# An antibody Fv against sigma-70 region 4 from Branchiibius hedensis

The target was a protein annotated as sigma-70, region 4, from Branchiibius hedensis, possibly one domain of a longer chain. Its site spread across several strands, a loop and neighbouring helices, mixing hydrophobic and acidic side chains.

Target sequence: MVAAVSTYTAMVTRDGSLWFVDIPEVGIATQVRTLRDVDAMTTEAIALTLDVPPDTVTVHVLIDPGDSVRRHLQAAEQSRKESAEANARAASEVRAAARELAASGATLRDIGRVLNVSHQRAQQLVKG

Starting antibody Fv: VH: QVQLVQSGSELKKPGASVKVSCKASGYNFTFSDMHWVRQAPGQGLEWMGWILVPFDKPTYADDFKGRFVFSLDTSVSTAYLQISSLKAEDTAVYYCARRGGHLSTLAYWGQGTLVTVSS VL: DIVMTQSPLSLPVTPGEPASISCKSSQSLYYSFLKKNSLAWYLQKPGQSPQLLIYWASNRASGVPDRFSGSGSGTDFTLKISRVEAEDVGVYYCKQNYGLPAFGQGTKLEIK

Predicted starting complex, target first:
Amino acid sequence: MVAAVSTYTAMVTRDGSLWFVDIPEVGIATQVRTLRDVDAMTTEAIALTLDVPPDTVTVHVLIDPGDSVRRHLQAAEQSRKESAEANARAASEVRAAARELAASGATLRDIGRVLNVSHQRAQQLVKG
Amino acid sequence: QVQLVQSGSELKKPGASVKVSCKASGYNFTFSDMHWVRQAPGQGLEWMGWILVPFDKPTYADDFKGRFVFSLDTSVSTAYLQISSLKAEDTAVYYCARRGGHLSTLAYWGQGTLVTVSS
Amino acid sequence: DIVMTQSPLSLPVTPGEPASISCKSSQSLYYSFLKKNSLAWYLQKPGQSPQLLIYWASNRASGVPDRFSGSGSGTDFTLKISRVEAEDVGVYYCKQNYGLPAFGQGTKLEIK
């Protein structure tokens, strides 16, 4: 039978030149110099604190690199979202232009020239 | 600066429900936990349990398994305590509290919410 | 479950004199790996939320005056106030987080 395995959380934050590791389910904390050490150090700390075999411990590591870094990462994510929305709007307008030209009787070749796309792409925009 | 701002006092009849809110600011709410503490009139502090925010995972002290439910709305950085089938003995001040950043202790407290249950 | 027992439950003191509050746990609160005790002290002033005074049995929280000190290990812990001031009035709680968290009953400090 597989032994019972408990899953714990390591909430890791930057604390000066070290990484602070908070393990809320156990109510303990530790520190590491590099993130390379987090998994092993956290597993050892939990196993020793609870007096259980290390192979019964699973850890989910979450890293918050700090407010300033996180804000930069969040801003990048928001910018990517805005770019995707802008691209979707542009695609919608191009389809509308293609369909308006087609409704006025323009050929797919003429539509392709106006939109600077192939006639195959112009067909996709009109039909699709 | 960390702030925990709770909803206002409630006056309820036995059998009703109440939902106390705790709005957090000044930190990464989704990278945290929230504790709830009860204090009946003239009595000491009772730890009710906590919720681990990243996983929406509550843990209740034995005396609070049942009618007490912890929940979250992370879009507004808010934790909730819901108490159903209210009894007179549920009359108390309810505090939300957060562990101090890198510690296992409750360093930040809400102002408390008085829930009064009377016929 | 870990039971926390405080004494005294009521502590009248004269301003300027020392005060001492005991907290005993039914089990050791010592984490040998961390070399720390999972014991904190809180003060609840009249009409206010509790505030953290001491963590890991002996570390003062930020902004706490140095007249407050914590000591002890294992099952026996003490909070001392070297010179009581009027602003120290309130109820003092110990709390463990070794097992499922639990508070002591509280010690009401009053000025005589």

Binder residues carry H: for the heavy chain or L: for the light chain and are numbered sequentially along each, not by an antibody scheme. Unprefixed residues belong to the target. All structures and binding effects were computed, not measured.

## H:His102 to Arg

In CDR-H3, H:His102 hydrogen-bonded to Thr13 and packed against Phe20. With arginine, predicted binding was stronger. The new side chain kept Phe20 and exchanged the hydrogen bond for a salt bridge with Asp15, probably helped by its greater reach and dependable positive charge. This design became the running best.

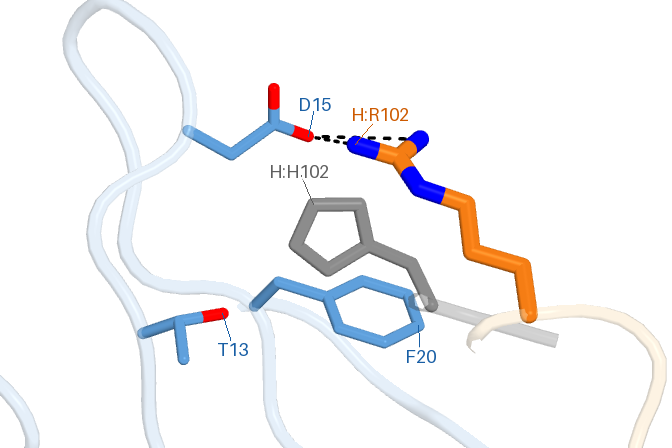
H:His102 to Arg near Thr13, Asp15 and Phe20, with the old side chain gray, the new one orange and target residues blue. These views use one predicted model apiece and draw its polar contacts as dashes; the text goes by what most predictions agree on, which may be fewer bonds.

## H:Asn28 to Tyr

H:Asn28, in CDR-H1, formed a hydrogen bond with Asp64. The tyrosine design ranked higher and was carried forward. Its ring lay against Asp64 and Arg70, suggesting that broad packing outweighed the lost hydrogen bond, even though H:Asp33 now sat near the like-charged Asp22.

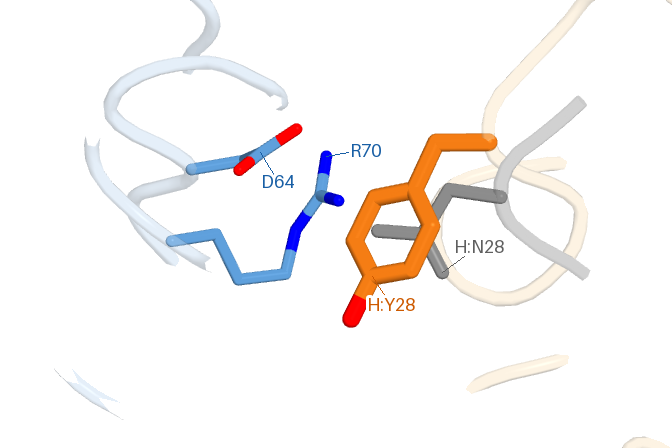
H:Asn28 to Tyr beside Asp64 and Arg70.

## H:Phe31 to Leu and H:Gly101 to Val

H:Phe31 of CDR-H1 rested on Met11, Leu62, Ile63 and Asp64, while H:Gly101 of CDR-H3 grazed Phe20, Asp22 and Ala29. The pair was predicted to impair binding severely. No reliable pose emerged. Leucine may have covered the patch poorly, or valine may have crowded its loop.

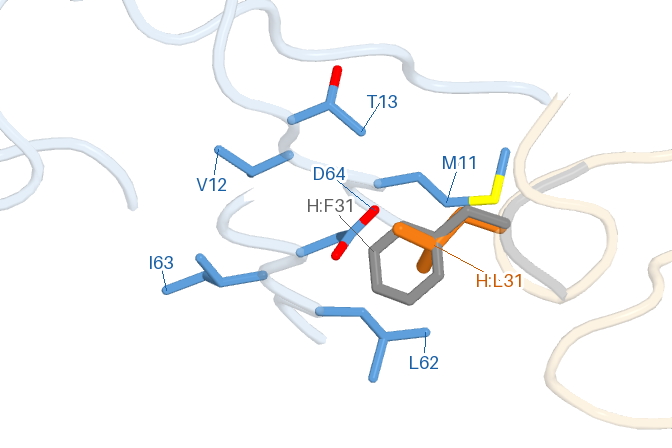
H:Phe31 to Leu, overlaid on the earlier pose, with Met11, Leu62 and Asp64.

## H:Tyr28 to Arg and H:Phe31 to Tyr

H:Tyr28 lay against Asp64 and Arg70, and H:Phe31 covered the patch around Met11 and Leu62. This design ranked far lower and could not be placed with confidence. Repulsion from Arg70 or a poorly accommodated hydroxyl were both possible causes.

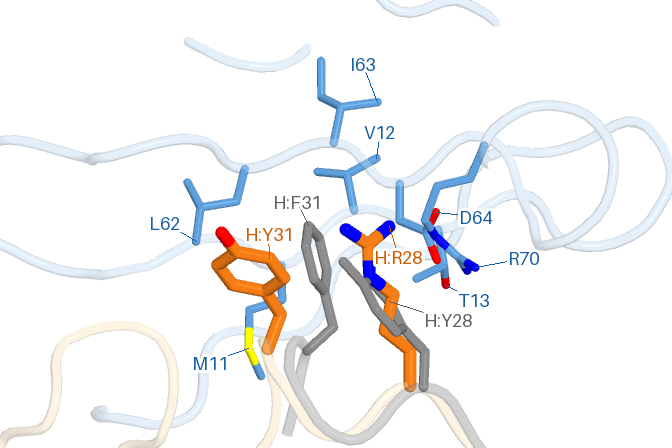
H:Tyr28 to Arg and H:Phe31 to Tyr, overlaid on the earlier pose, with Met11, Leu62, Asp64 and Arg70.

## H:Phe55 to Ile and L:Leu34 to His

H:Phe55 in CDR-H2 packed against Thr9, His60 and Leu62, and L:Leu34 in CDR-L1 touched Thr49. The predicted effect was positive, and both mutations entered the running best. Isoleucine only brushed its neighbours, while histidine settled on Ile28. Elsewhere, H:Phe31 gained Val12 and Thr13, H:Leu52 gained Glu25, and H:Asp33 no longer lay close to Asp22. Better overall seating may have explained the gain, which could not be assigned to either mutation.

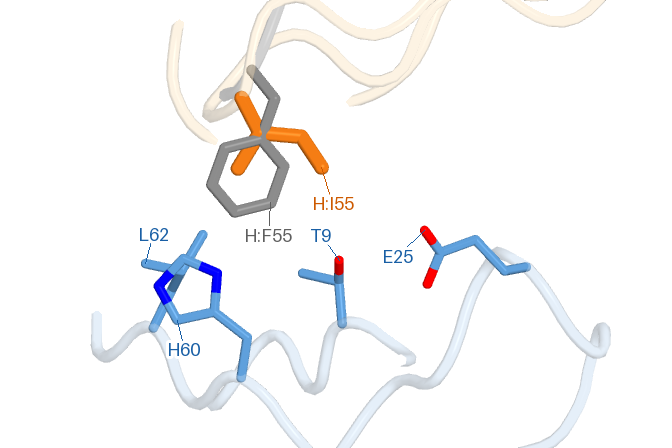
H:Phe55 to Ile among Thr9, Glu25, His60 and Leu62.

## H:Thr30 to Ala and L:Tyr31 to Leu

H:Thr30 in CDR-H1 had no lasting target contact. L:Tyr31 in CDR-L1 hydrogen-bonded to the Val26 backbone and packed on Ile28 and Thr49. The design was predicted to bind better and became the running best. Alanine made no steady contact and leucine touched only lightly, but L:Phe33 gave up Leu48 for Ile28 and Thr30. That repacking may have helped, although neither mutation was tested alone.

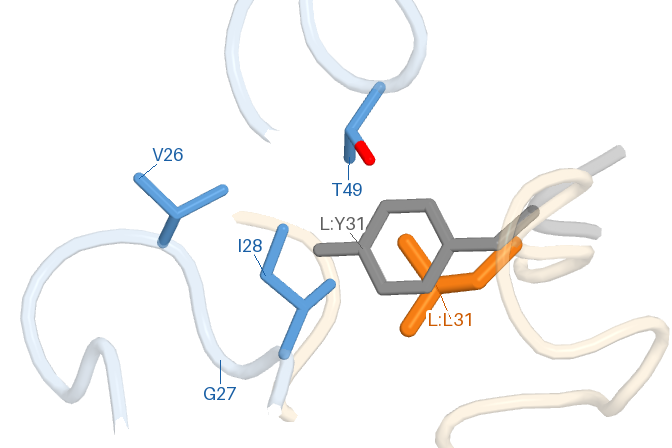
L:Tyr31 to Leu near Val26, Gly27, Ile28 and Thr49.

## H:Arg99 to Tyr

H:Arg99 of CDR-H3 formed a salt bridge with Asp22 and leaned on Pro24. Predicted binding was weaker with tyrosine. The ring found no steady partner, and H:Leu52 also lost Pro24. A neutral side chain probably could not replace the charge pairing, so arginine stayed.

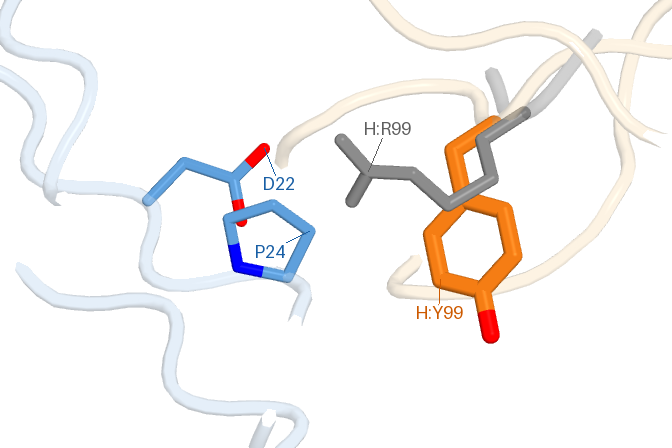
H:Arg99 to Tyr beside Asp22 and Pro24.

## H:Phe31 to His and H:Gly101 to Pro

H:Phe31 now spanned Met11 to Thr13 and Leu62 to Asp64, whereas H:Gly101 had no consistent contact. The predicted effect was strongly negative. Histidine kept most of the packing and hydrogen-bonded to the Val12 backbone, and proline grazed Phe20, so contacts alone did not explain the drop. Burying a polar ring or stiffening CDR-H3 may have been costly.

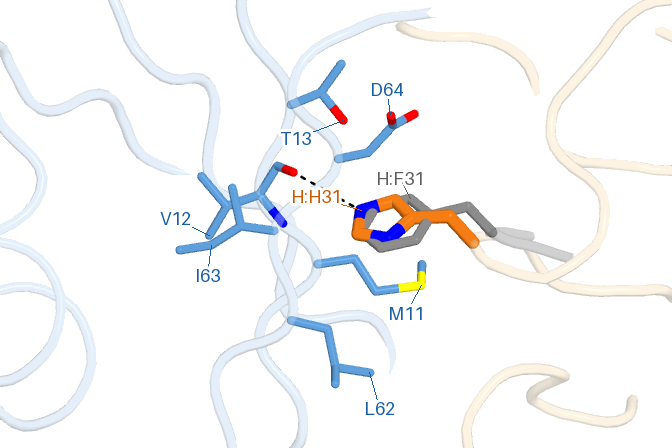
H:Phe31 to His against Met11 to Thr13 and Leu62 to Asp64.

## H:Leu52 to Tyr

H:Leu52 of CDR-H2 nestled among Thr9, Met11, Pro24 and Glu25. Tyrosine ranked far lower, with no dependable pose. Its larger, rigid ring probably did not fit a space that suited leucine.

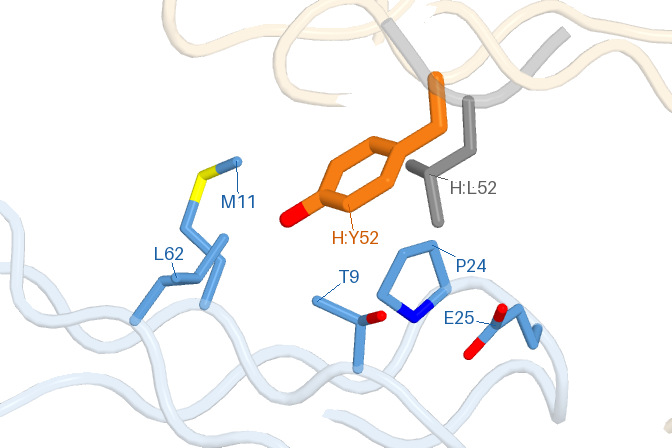
H:Leu52 to Tyr with Thr9, Met11, Pro24, Glu25 and Leu62.

## H:Leu52 to Ser and H:Pro54 to Arg

H:Leu52 linked Thr9 and Met11 to Pro24 and Glu25, and nearby H:Pro54 packed on Met11 and Leu62. The design was predicted to bind much worse, and its pose was uncertain. Serine may have left a cavity, or arginine may have brought charge onto a hydrophobic surface.

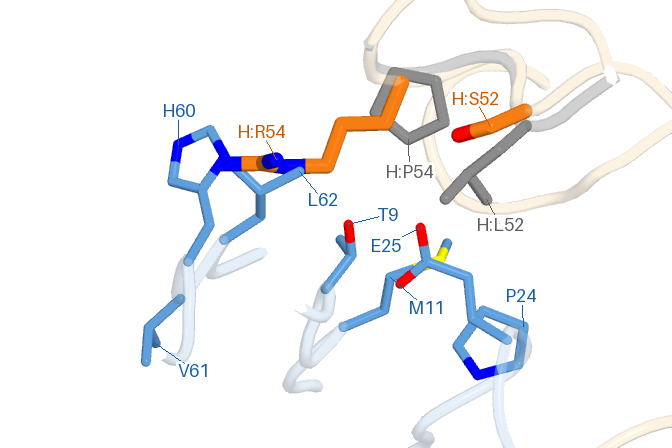
H:Leu52 to Ser and H:Pro54 to Arg, overlaid on the earlier pose, with Thr9, Met11, Pro24 and Leu62.

## H:Tyr28 to Asp and H:Trp50 to Val

H:Tyr28 contacted Asp64 and Arg70, while H:Trp50 of CDR-H2 covered Pro24 and Glu25. Predicted binding was much weaker, and no convincing complex formed. Both mutations removed aromatic surface, and aspartate may also have been repelled by Asp64.

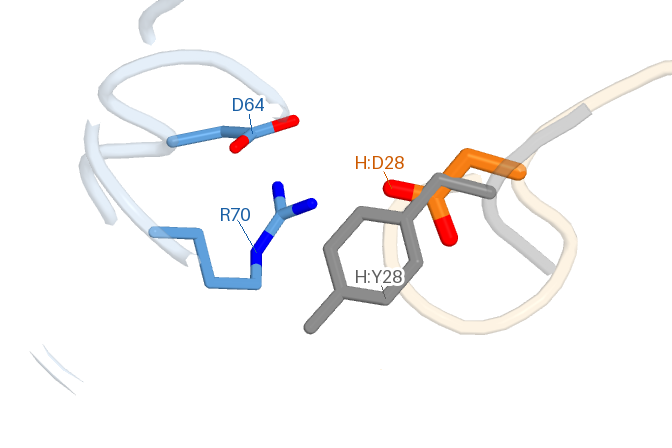
H:Tyr28 to Asp beside Asp64 and Arg70.

## H:Leu52 to Pro

H:Leu52 still sat against Thr9, Met11, Pro24 and Glu25. Proline was predicted to impair binding greatly, leaving no trustworthy pose. It is shorter and constrains the backbone. Taken with the tyrosine result, this suggested a need for leucine's size and shape.

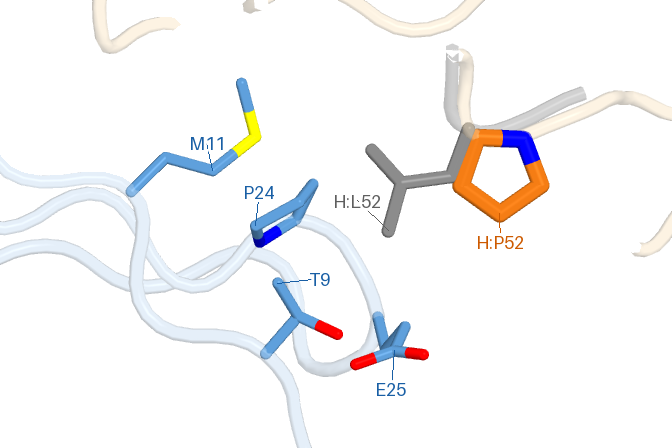
H:Leu52 to Pro, overlaid on the earlier pose, with Thr9, Met11, Pro24 and Glu25.

## H:Phe31 to His and H:Pro54 to Ala

H:Phe31 and H:Pro54 shared the surface formed by Met11 and Leu62. Replacing both gave a design that ranked far lower. The binder shifted: histidine packed on Ile28 and Thr49, hydrogen-bonding to the latter, and alanine skimmed Met41, Glu44 and Ala45. Reduced hydrophobic packing may have released the original pose.

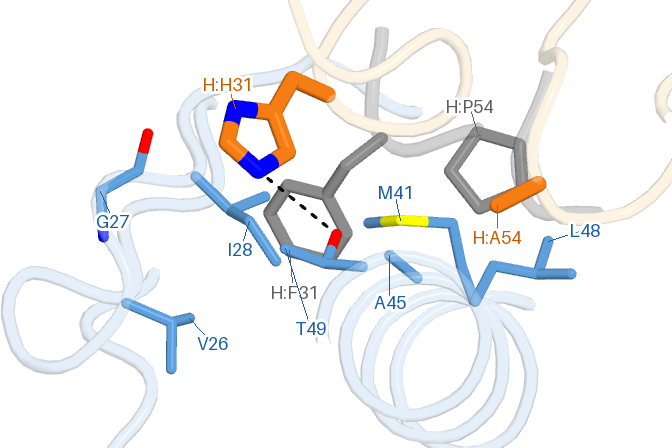
H:Phe31 to His and H:Pro54 to Ala, with the old binder overlaid on the new pose, near Ile28, Met41, Ala45 and Thr49.

## H:Trp50 to Arg and H:Lys57 to Arg

In CDR-H2, H:Trp50 packed on Pro24 and Glu25, and H:Lys57 formed a salt bridge with Glu25. The predicted effect was negative. H:Arg57 preserved the bridge, but H:Arg50 touched only Glu25. H:Arg99 also lost Pro24, H:Leu52 lost Met11, and L:Phe33 lost Ile28. Extra charge apparently did not compensate for looser packing.

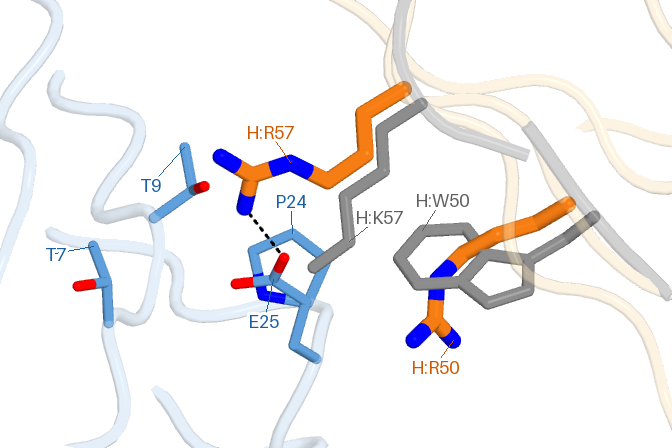
H:Trp50 to Arg and H:Lys57 to Arg near Thr7, Thr9, Pro24 and Glu25.

## H:Phe31 to Asp and L:Leu31 to Arg

H:Phe31 covered its patch around Met11 and Leu62, while L:Leu31 lightly touched Gly27, Ile28 and Thr49. This design was predicted to bind far worse and had no credible pose. Both mutations put charge against largely nonpolar surfaces, and aspartate may additionally have been repelled by Asp64.

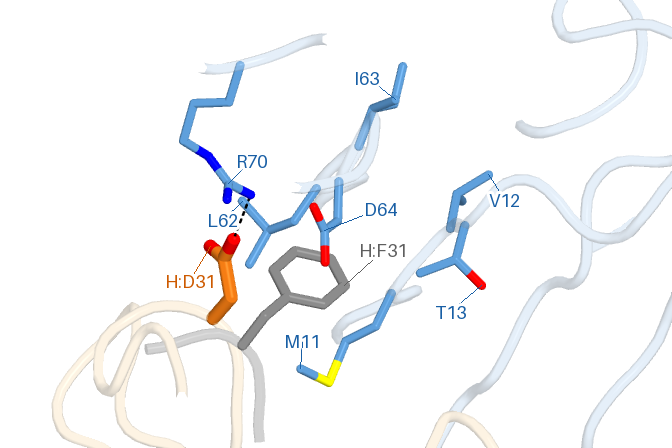
H:Phe31 to Asp with Met11, Leu62, Asp64 and Arg70.

## The overall best design

The best design was the one completed by H:Thr30 to Ala and L:Tyr31 to Leu. It also carried H:Tyr28, H:Ile55, H:Arg102 and L:His34. It ranked far higher than the start, although its predicted interface was only moderately confident.

Final sequence: VH: QVQLVQSGSELKKPGASVKVSCKASGYYFAFSDMHWVRQAPGQGLEWMGWILVPIDKPTYADDFKGRFVFSLDTSVSTAYLQISSLKAEDTAVYYCARRGGRLSTLAYWGQGTLVTVSS VL: DIVMTQSPLSLPVTPGEPASISCKSSQSLYLSFHKKNSLAWYLQKPGQSPQLLIYWASNRASGVPDRFSGSGSGTDFTLKISRVEAEDVGVYYCKQNYGLPAFGQGTKLEIK

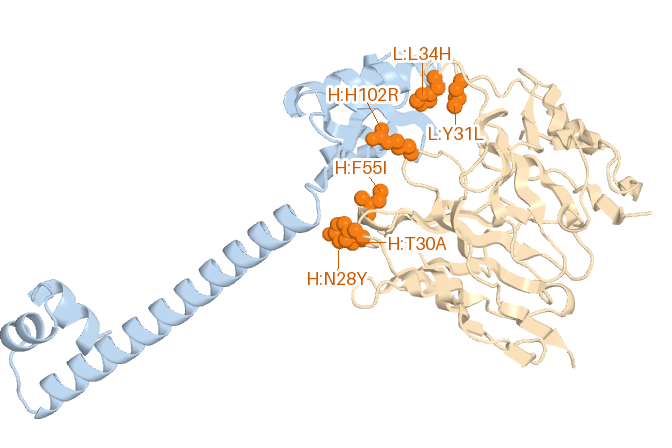
The final complex, with the target pale blue, the binder pale orange and side chains that differ from the start as orange spheres.

## What the predictions favored

The predictions favored hydrophobic packing flanked by salt bridges. H:Phe31, H:Leu52 and H:Pro54 covered the strand surface around Met11 and Leu62, H:Trp50 covered Pro24, and aromatic H:Tyr28 lay on Asp64 and Arg70. Long positive side chains suited the acidic residues: H:Arg102 paired with Asp15, H:Arg99 with Asp22 and H:Lys57 with Glu25. From the light chain, L:Phe33 and L:His34 packed around Ile28, the histidine also hydrogen-bonding to the Ala29 backbone. Large rings were dispensable at H:55 and L:31.

The predictions argued against removing the charge of H:Arg99 or changing the shape of H:Leu52. Every design that replaced H:Phe31, H:Trp50 or H:Pro54 also ranked lower, although each carried a second mutation. The cautious course was to preserve that hydrophobic core and place positive charge where it could reach a target carboxylate without displacing a packing residue.